Interface mutations in an antibody Fv against an Rha family transcriptional regulator

The binder covers a stretch of short helices and connecting loops on an Rha family transcriptional regulator from Pseudomonadota, together with the C-terminal tail of the sequence shown. This surface mixes basic side chains, exposed backbone and small nonpolar patches. All structures and binding effects here are model predictions, and experiments might show otherwise.

Target sequence: MDDPNAIINKLGGTSAVAQIFNIKPGSVSEWRHTGIPPARLMYLRLAHPEIFSNVPTESKPRDRAASPA

Starting Fv: VH: EVQLVESGGGLVQPGGSLRLSCAASGFTFSRFGMNWVRQAPGKGLEWVGEIYNEMVDYTTHYAESVKGRFTISRDDSKNSLYLQMNSLKTEDTAVYYCARGQRYAGFYTDPNDAEAPWGQGTTVTVSS VL: DIVMTQTPLSLSVTPGQPASISCKSSQSVEDDDGTNYLNWVLQKPGQSPQRLIYEASNRASGVPDRFSGSGSGTDFTLKISRVEAEDVGVYYCMQWFSEYTFGQGTKLEIK

In silico complex, binder last:
Amino acid sequence: MDDPNAIINKLGGTSAVAQIFNIKPGSVSEWRHTGIPPARLMYLRLAHPEIFSNVPTESKPRDRAASPA
Amino acid sequence: EVQLVESGGGLVQPGGSLRLSCAASGFTFSRFGMNWVRQAPGKGLEWVGEIYNEMVDYTTHYAESVKGRFTISRDDSKNSLYLQMNSLKTEDTAVYYCARGQRYAGFYTDPNDAEAPWGQGTTVTVSS
Amino acid sequence: DIVMTQTPLSLSVTPGQPASISCKSSQSVEDDDGTNYLNWVLQKPGQSPQRLIYEASNRASGVPDRFSGSGSGTDFTLKISRVEAEDVGVYYCMQWFSEYTFGQGTKLEIK
Repeated sequence: MDDPNAIINKLGGTSAVAQIFNIKPGSVSEWRHTGIPPARLMYLRLAHPEIFSNVPTESKPRDRAASPA
Repeated sequence: EVQLVESGGGLVQPGGSLRLSCAASGFTFSRFGMNWVRQAPGKGLEWVGEIYNEMVDYTTHYAESVKGRFTISRDDSKNSLYLQMNSLKTEDTAVYYCARGQRYAGFYTDPNDAEAPWGQGTTVTVSS
Repeated sequence: DIVMTQTPLSLSVTPGQPASISCKSSQSVEDDDGTNYLNWVLQKPGQSPQRLIYEASNRASGVPDRFSGSGSGTDFTLKISRVEAEDVGVYYCMQWFSEYTFGQGTKLEIK
């Protein structure tokens, strides 16, 4: 099983993953403890295969422009 | 320029229904979640609910005070956000604002993404 | 729901003097990356709300640098270094870590 913390960090952290799925940051924060839901994990494997390879990758920068009113 | 314009407010009796609209312009509406926030006379801001974008099937969330009575929807082709209010109560009396929410990641960033507009509000009065 | 508590609820300030507003949350609004999902919003008399500060400390576009936000976790502060007449209104903190909640508001007036 893939470590949800490692996956989230490689994608750019909690806020970056929340933006990928258009959900609340608190929901992504919960996944660090409960695991990434299987359908979301399947999507990530298809959309971001590089974070599941044996090759080291750098974490993605956070998208700073997205904050709500 | 980024704008949100609410409409559809008015006077309604308890138990009645009303539908509010919010017209968006000056930005790519479909890239953002959207929120309804209300303000009762002389009171503070209260979040009513939100609707996400198409990527997450327009998922909605509501404040406990309005669950089961209010429904948020959107039409991205018309750049419009809606609030259907049913079973209205006197405590629903407020100015209703729409406000732009979070931008969906994966889209090209533009200068309008840094703006975070609220509309001017539309007044709903629930009174016998 | 995450409860947001502002203090004071009312301020009366001589022009040119500083002002400080506290916002405390019932649970952390900070993620593991150190991002604080807390915004400050100003509603001037007769106007719609406007965003002042996002993510605890970043000024929104067009907001003067006399406004600054600080804090983390559960404790946040908005400061105005030199209050001007145009700063009158009600200041709200709000969190977006989970479903949005607002503080009660702090009314700023000029003496």

Numbering is sequential along each chain. Binder residues carry the label VH or VL, and residues without one belong to the target. Each candidate is made from, and compared with, the current lead, which is initially the starting Fv.

If Y to P at position 104 of VH is engineered into this binder, the target is predicted to find it a much tighter partner. In CDR-H3, the tyrosine rests against target N22, whereas the proline meets S15 and Q19 in a shifted pose. The backbones of VH A105 and VH Y108 gain hydrogen bonds to Q19, and VH Y108 packs against A16. Proline restricts the backbone and may favor a loop shape that suits this helix. This candidate becomes the current lead.

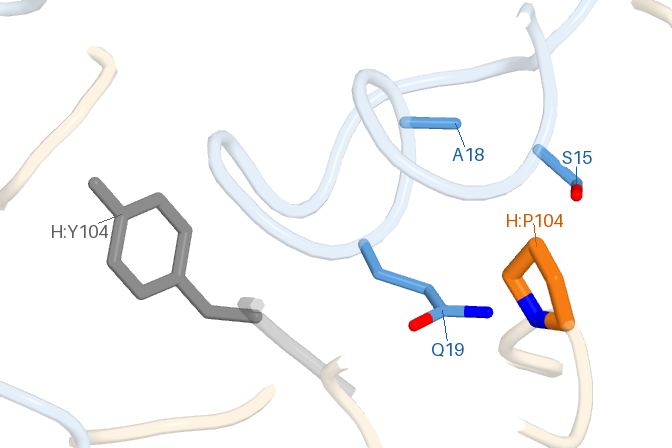
VH Y to P at position 104 near target S15, A18 and Q19, with the old binder laid onto the new pose, the old side chain gray, the new one orange and target residues blue. Here and below, any dashes link polar atoms that lie close in one sampled model; some don't hold up in repeat predictions, and the text doesn't count them.

The next candidate carries Y to N at position 37 of VL, and the computed verdict is strongly destabilizing for binding. The CDR-L1 tyrosine lies against target P25, a favorable pairing of an aromatic ring with proline. Asparagine probably cannot supply that surface, although the variant yields no reliable pose to inspect. The tyrosine stays.

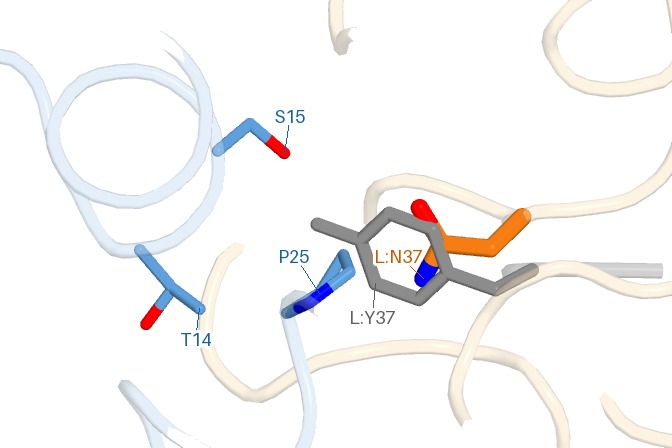
VL Y to N at position 37, with target T14, S15 and P25.

When D to I at position 33 of VL is introduced, the modelled complex is much weaker. This CDR-L1 aspartate forms a salt bridge with target R32 and a hydrogen bond to the T14 backbone. The variant cannot be placed with confidence, plausibly because an isoleucine side chain can make neither interaction. The mutation is dropped.

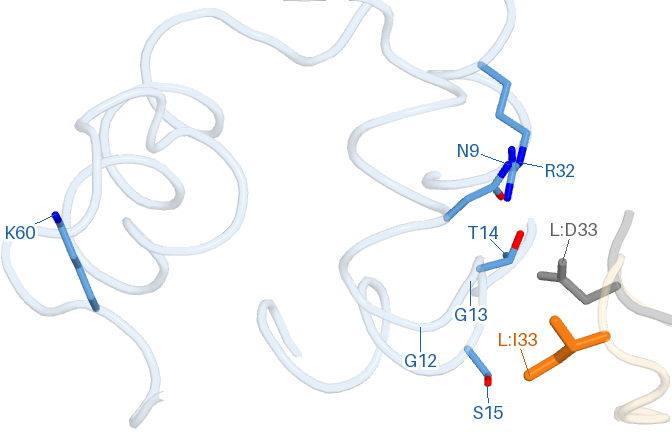
VL D to I at position 33, with target residues including G13, T14 and R32.

G to R at position 33 of VH leaves the Fv a much weaker predicted binder. The CDR-H1 glycine only grazes target N22, while arginine hydrogen bonds to N22 and the I23 backbone. However, the pose moves, separating VH M55 from R40, VH V56 from I23 and VH P104 from Q19. Making room for a long side chain appears to cost more than its bonds return, and glycine is retained.

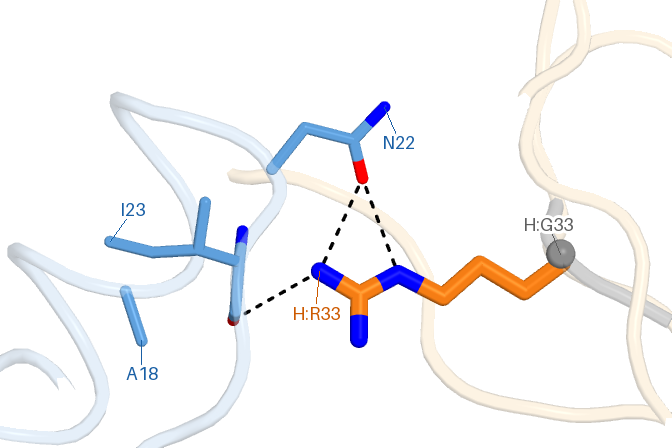
VH G to R at position 33 near target A18, N22 and I23, with the old binder laid onto the new pose.

For binding to the target, G to T at position 106 of VH is predicted to be highly detrimental. The glycine in CDR-H3 brushes target Q19, and threonine finds no lasting contact. In the altered pose, VH P104 and VH A105 lose interactions with Q19, and VH M55 loses its backbone bond to R40. A branched residue may distort a turn that glycine permits. The current lead is unchanged.

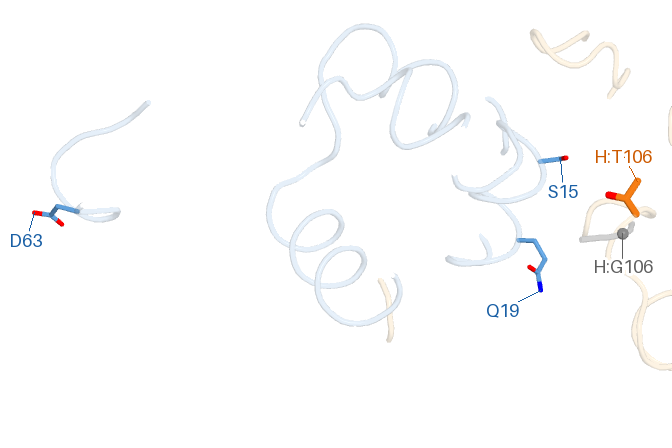
VH G to T at position 106, with target S15, Q19 and D63.

If D to H at position 31 of VL is built in, the target is expected to find the Fv a far looser partner. The CDR-L1 aspartate sits against target T14. A bulkier, largely neutral ring may fit poorly there, but no dependable pose is available to confirm this. Aspartate is kept.

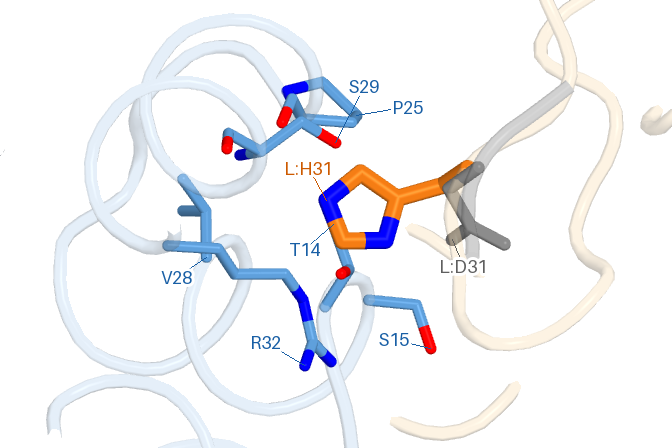
VL D to H at position 31 near target T14, S15, P25 and R32, with the variant laid onto the earlier pose.

Another candidate combines R to F at position 31 and N to P at position 53, both in VH, and is computed to be strongly destabilizing for binding. In CDR-H1, either residue bonds to target N22 through its backbone. In CDR-H2, proline packs against N22 where asparagine scarcely reaches it. The pose changes, adding contacts with A69 but pulling VH P104 off S15 and Q19. Neither mutation can be blamed alone, and both are dropped.

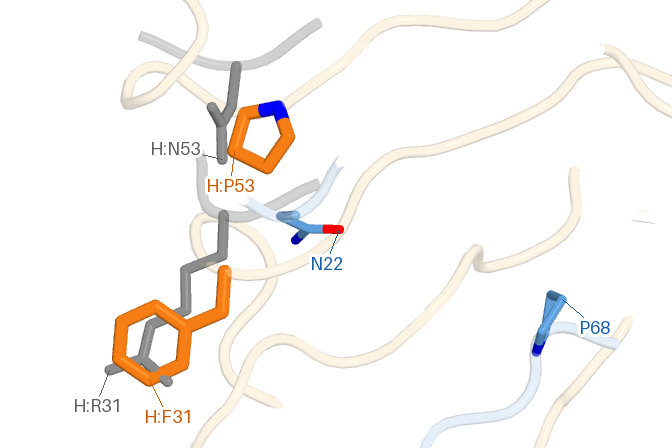
VH R to F at position 31 and N to P at position 53, with target N22 and P68.

When Y to W at position 37 of VL is introduced, the predicted complex is much weaker. Tryptophan keeps the contact with target P25 and adds S15, yet the binder shifts. VH A105 and VH Y108 lose backbone bonds to Q19, and VH Y108 leaves A16. Together with the asparagine result, this suggests that the site suits the particular size and shape of tyrosine, which remains.

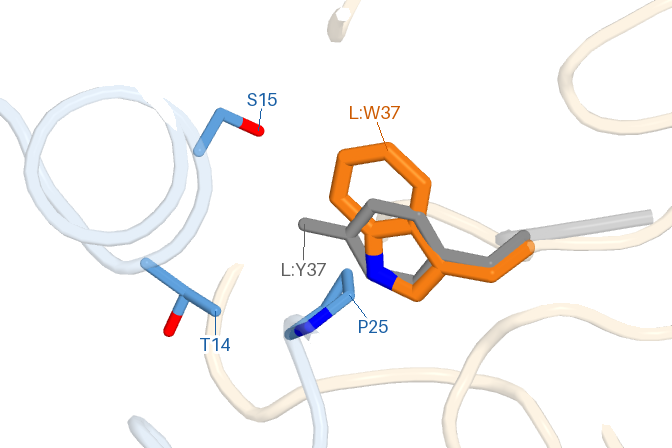
VL Y to W at position 37, with target T14, S15 and P25.

N to Q at position 53 of VH, together with D to E at position 31 of VL, leaves a much weaker binder in the prediction. The original residues lightly touch target N22 and pack against T14, respectively. Each mutation preserves the functional group and adds a methylene, so length may be the difficulty. Their effects cannot be separated, the pose is uncertain, and neither is kept.

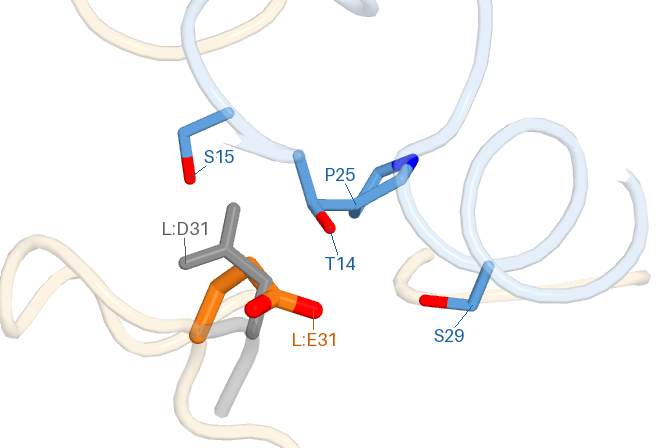
VL D to E at position 31, with target T14, S15, P25 and S29.

For predicted binding, E to I at position 99 of VL is highly detrimental. Both residues make only marginal contact from CDR-L3 to target K24, and the variant even gains interactions elsewhere, including a salt bridge from VH D57 to R40. The contacts do not explain the result, although losing negative charge near a lysine may contribute. Glutamate stays.

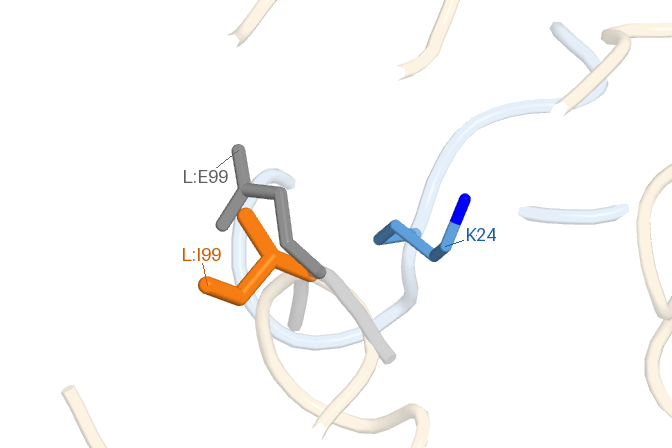
VL E to I at position 99, with target K24.

For S to D at position 98 of VL, the computed verdict is strongly destabilizing for binding. This CDR-L3 serine lies just within reach of target K24. An acid might seem suited to that neighbor, but the variant has no trustworthy pose, and the cause remains unclear. The current lead stands.

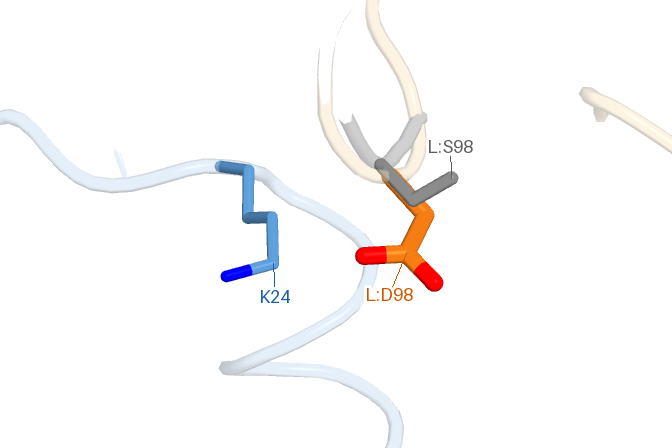
VL S to D at position 98, with target K24.

If T to E at position 109 of VH is engineered in, the target is predicted to find the Fv a tighter partner. The CDR-H3 threonine packs against and hydrogen bonds to target Q19, whereas glutamate holds no steady contact. As the pose shifts, VH P104 leaves S15 and Q19, and VH A105 loses a bond to Q19. In exchange, VH Y52 bonds to the K24 backbone, VH Q102 bonds to the I23 backbone, and VH V56 meets F21. The benefit therefore seems indirect, arising from how the binder sits. This candidate becomes the current lead.

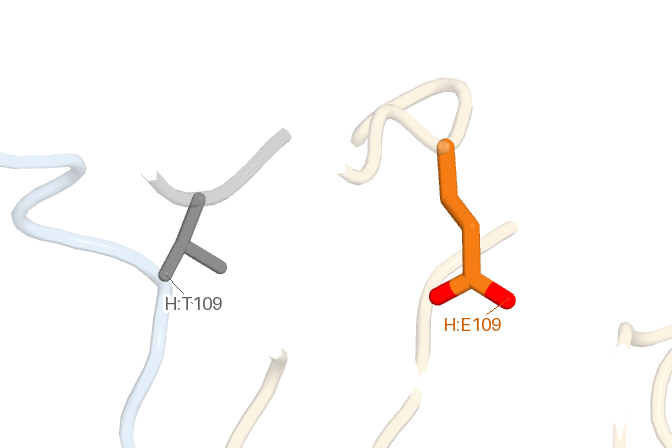
VH T to E at position 109, with the old binder laid onto the new pose and no target residue close enough to be drawn.

When F to P at position 97 of VL is introduced, the modelled complex is much weaker. The CDR-L3 phenylalanine covers target P25, G26 and S29, and its backbone pairs with that of G26. Proline lacks both the aromatic ring and the amide hydrogen, either of which could matter, though the variant's placement is unresolved. Phenylalanine is retained.

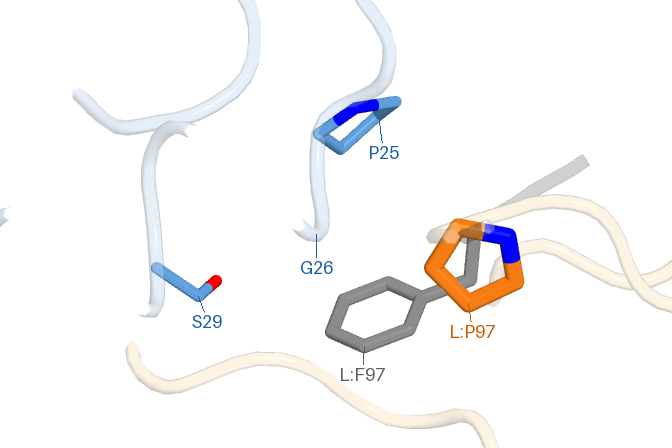
VL F to P at position 97, with target P25, G26 and S29.

N to I at position 53 and M to L at position 55, both in VH, leave the Fv a stronger predicted binder. Isoleucine packs against target N22, where asparagine only skims F21 and N22. Leucine preserves the contacts of methionine with F21 and Y43. Closer nonpolar packing by CDR-H2 is a plausible explanation, but the credit belongs to the pair. Both mutations pass into the current lead.

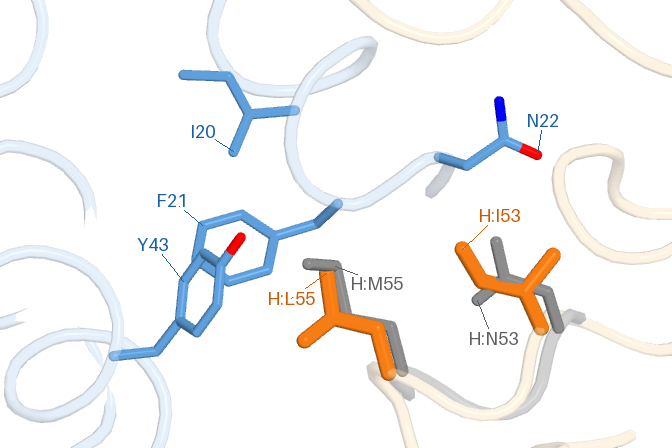
VH N to I at position 53 and M to L at position 55, with target I20, F21, N22 and Y43.

For binding to the target, D to T at position 32 with N to S at position 39, both in VL, is predicted to be highly detrimental. In CDR-L1, threonine replaces the salt bridge to target R32 with a hydrogen bond, and serine loses the bond that asparagine makes to the P68 backbone. The pose shifts and CDR-H3 rearranges its contacts. Either loss could be responsible, and neither mutation is kept.

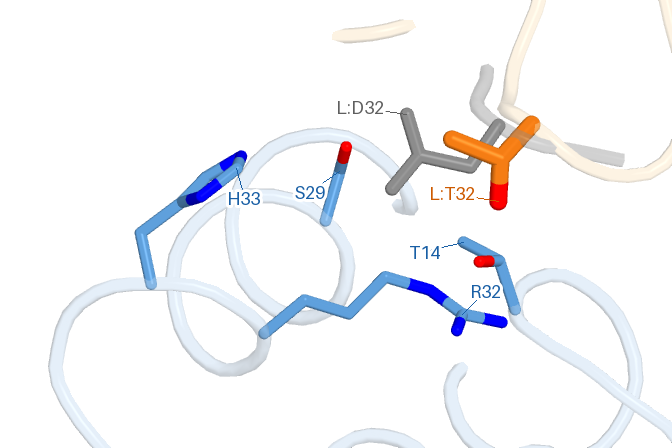
VL D to T at position 32, with target T14, S29, R32 and H33.

If S to W at position 98 of VL is built in, the target is expected to find the Fv an essentially unchanged partner. Tryptophan trades a glancing contact with target K24 for packing against G26 and E30. The position evidently has room for bulk, so the earlier aspartate result may reflect charge rather than size. The added packing brings no clear advantage, and serine stays.

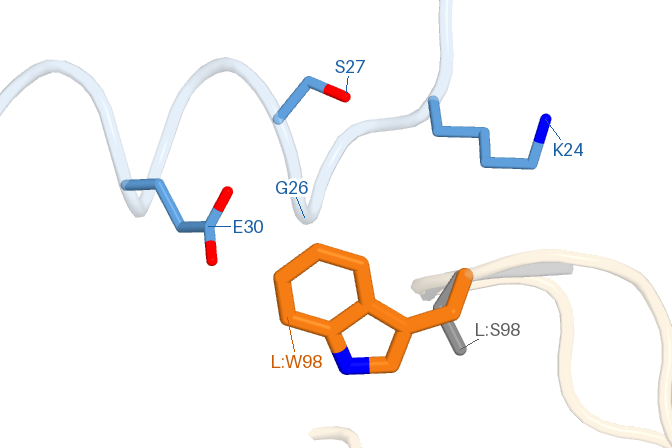
VL S to W at position 98, with target K24, G26, S27 and E30.

The best design overall carries N to I at position 53, M to L at position 55, Y to P at position 104 and T to E at position 109, all in VH. It is predicted to bind much better than the starting Fv, and its interface is modelled with confidence.

Best design: VH: EVQLVESGGGLVQPGGSLRLSCAASGFTFSRFGMNWVRQAPGKGLEWVGEIYIELVDYTTHYAESVKGRFTISRDDSKNSLYLQMNSLKTEDTAVYYCARGQRPAGFYEDPNDAEAPWGQGTTVTVSS VL: DIVMTQTPLSLSVTPGQPASISCKSSQSVEDDDGTNYLNWVLQKPGQSPQRLIYEASNRASGVPDRFSGSGSGTDFTLKISRVEAEDVGVYYCMQWFSEYTFGQGTKLEIK

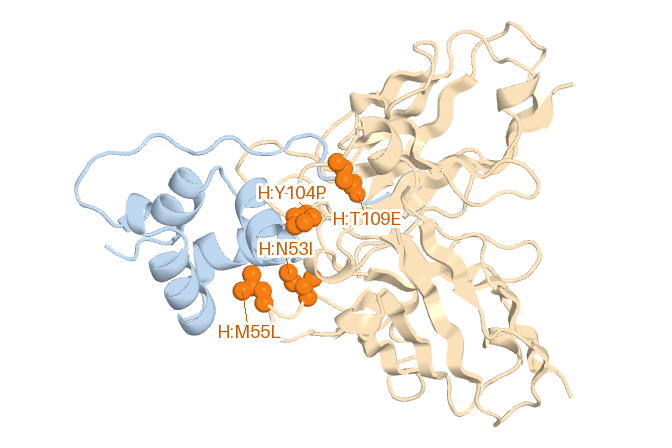
The whole final complex, with the target pale blue, the binder pale orange and side chains that differ from the start as orange spheres.

The predictions favor a binder that meets this target's basic residues with acids. VL D32 and VL D33 pair with R32, VH E50 with K24, VH D57 with R40 and VL E55 with R62. They also favor the short VL D31 beside T14 and aromatic cover over P25, particularly from VL Y37 and VL F97. The target's tail is held by hydrogen bonds from VL N39, VL R51 and VH R103, which also pairs with D63, and by packing from VL W96 and VH W118. Several of these roles rest on modelled contacts alone, since the positions are not varied.

In VH, the favored combination places aliphatic side chains at positions 53, 55 and 56 against the target's F21, N22 and Y43 patch. It also has proline at position 104 and glutamate at position 109, which probably act through loop shape or pose, as neither makes a steady contact in the best design. The predictions argue against replacing the glycines at VH positions 33 and 106 with larger residues, removing the CDR-L1 acids or VL E99, resizing VL Y37, or placing proline at VL position 97 or aspartate at VL position 98. A new local contact is best judged alongside what happens across the rest of the interface.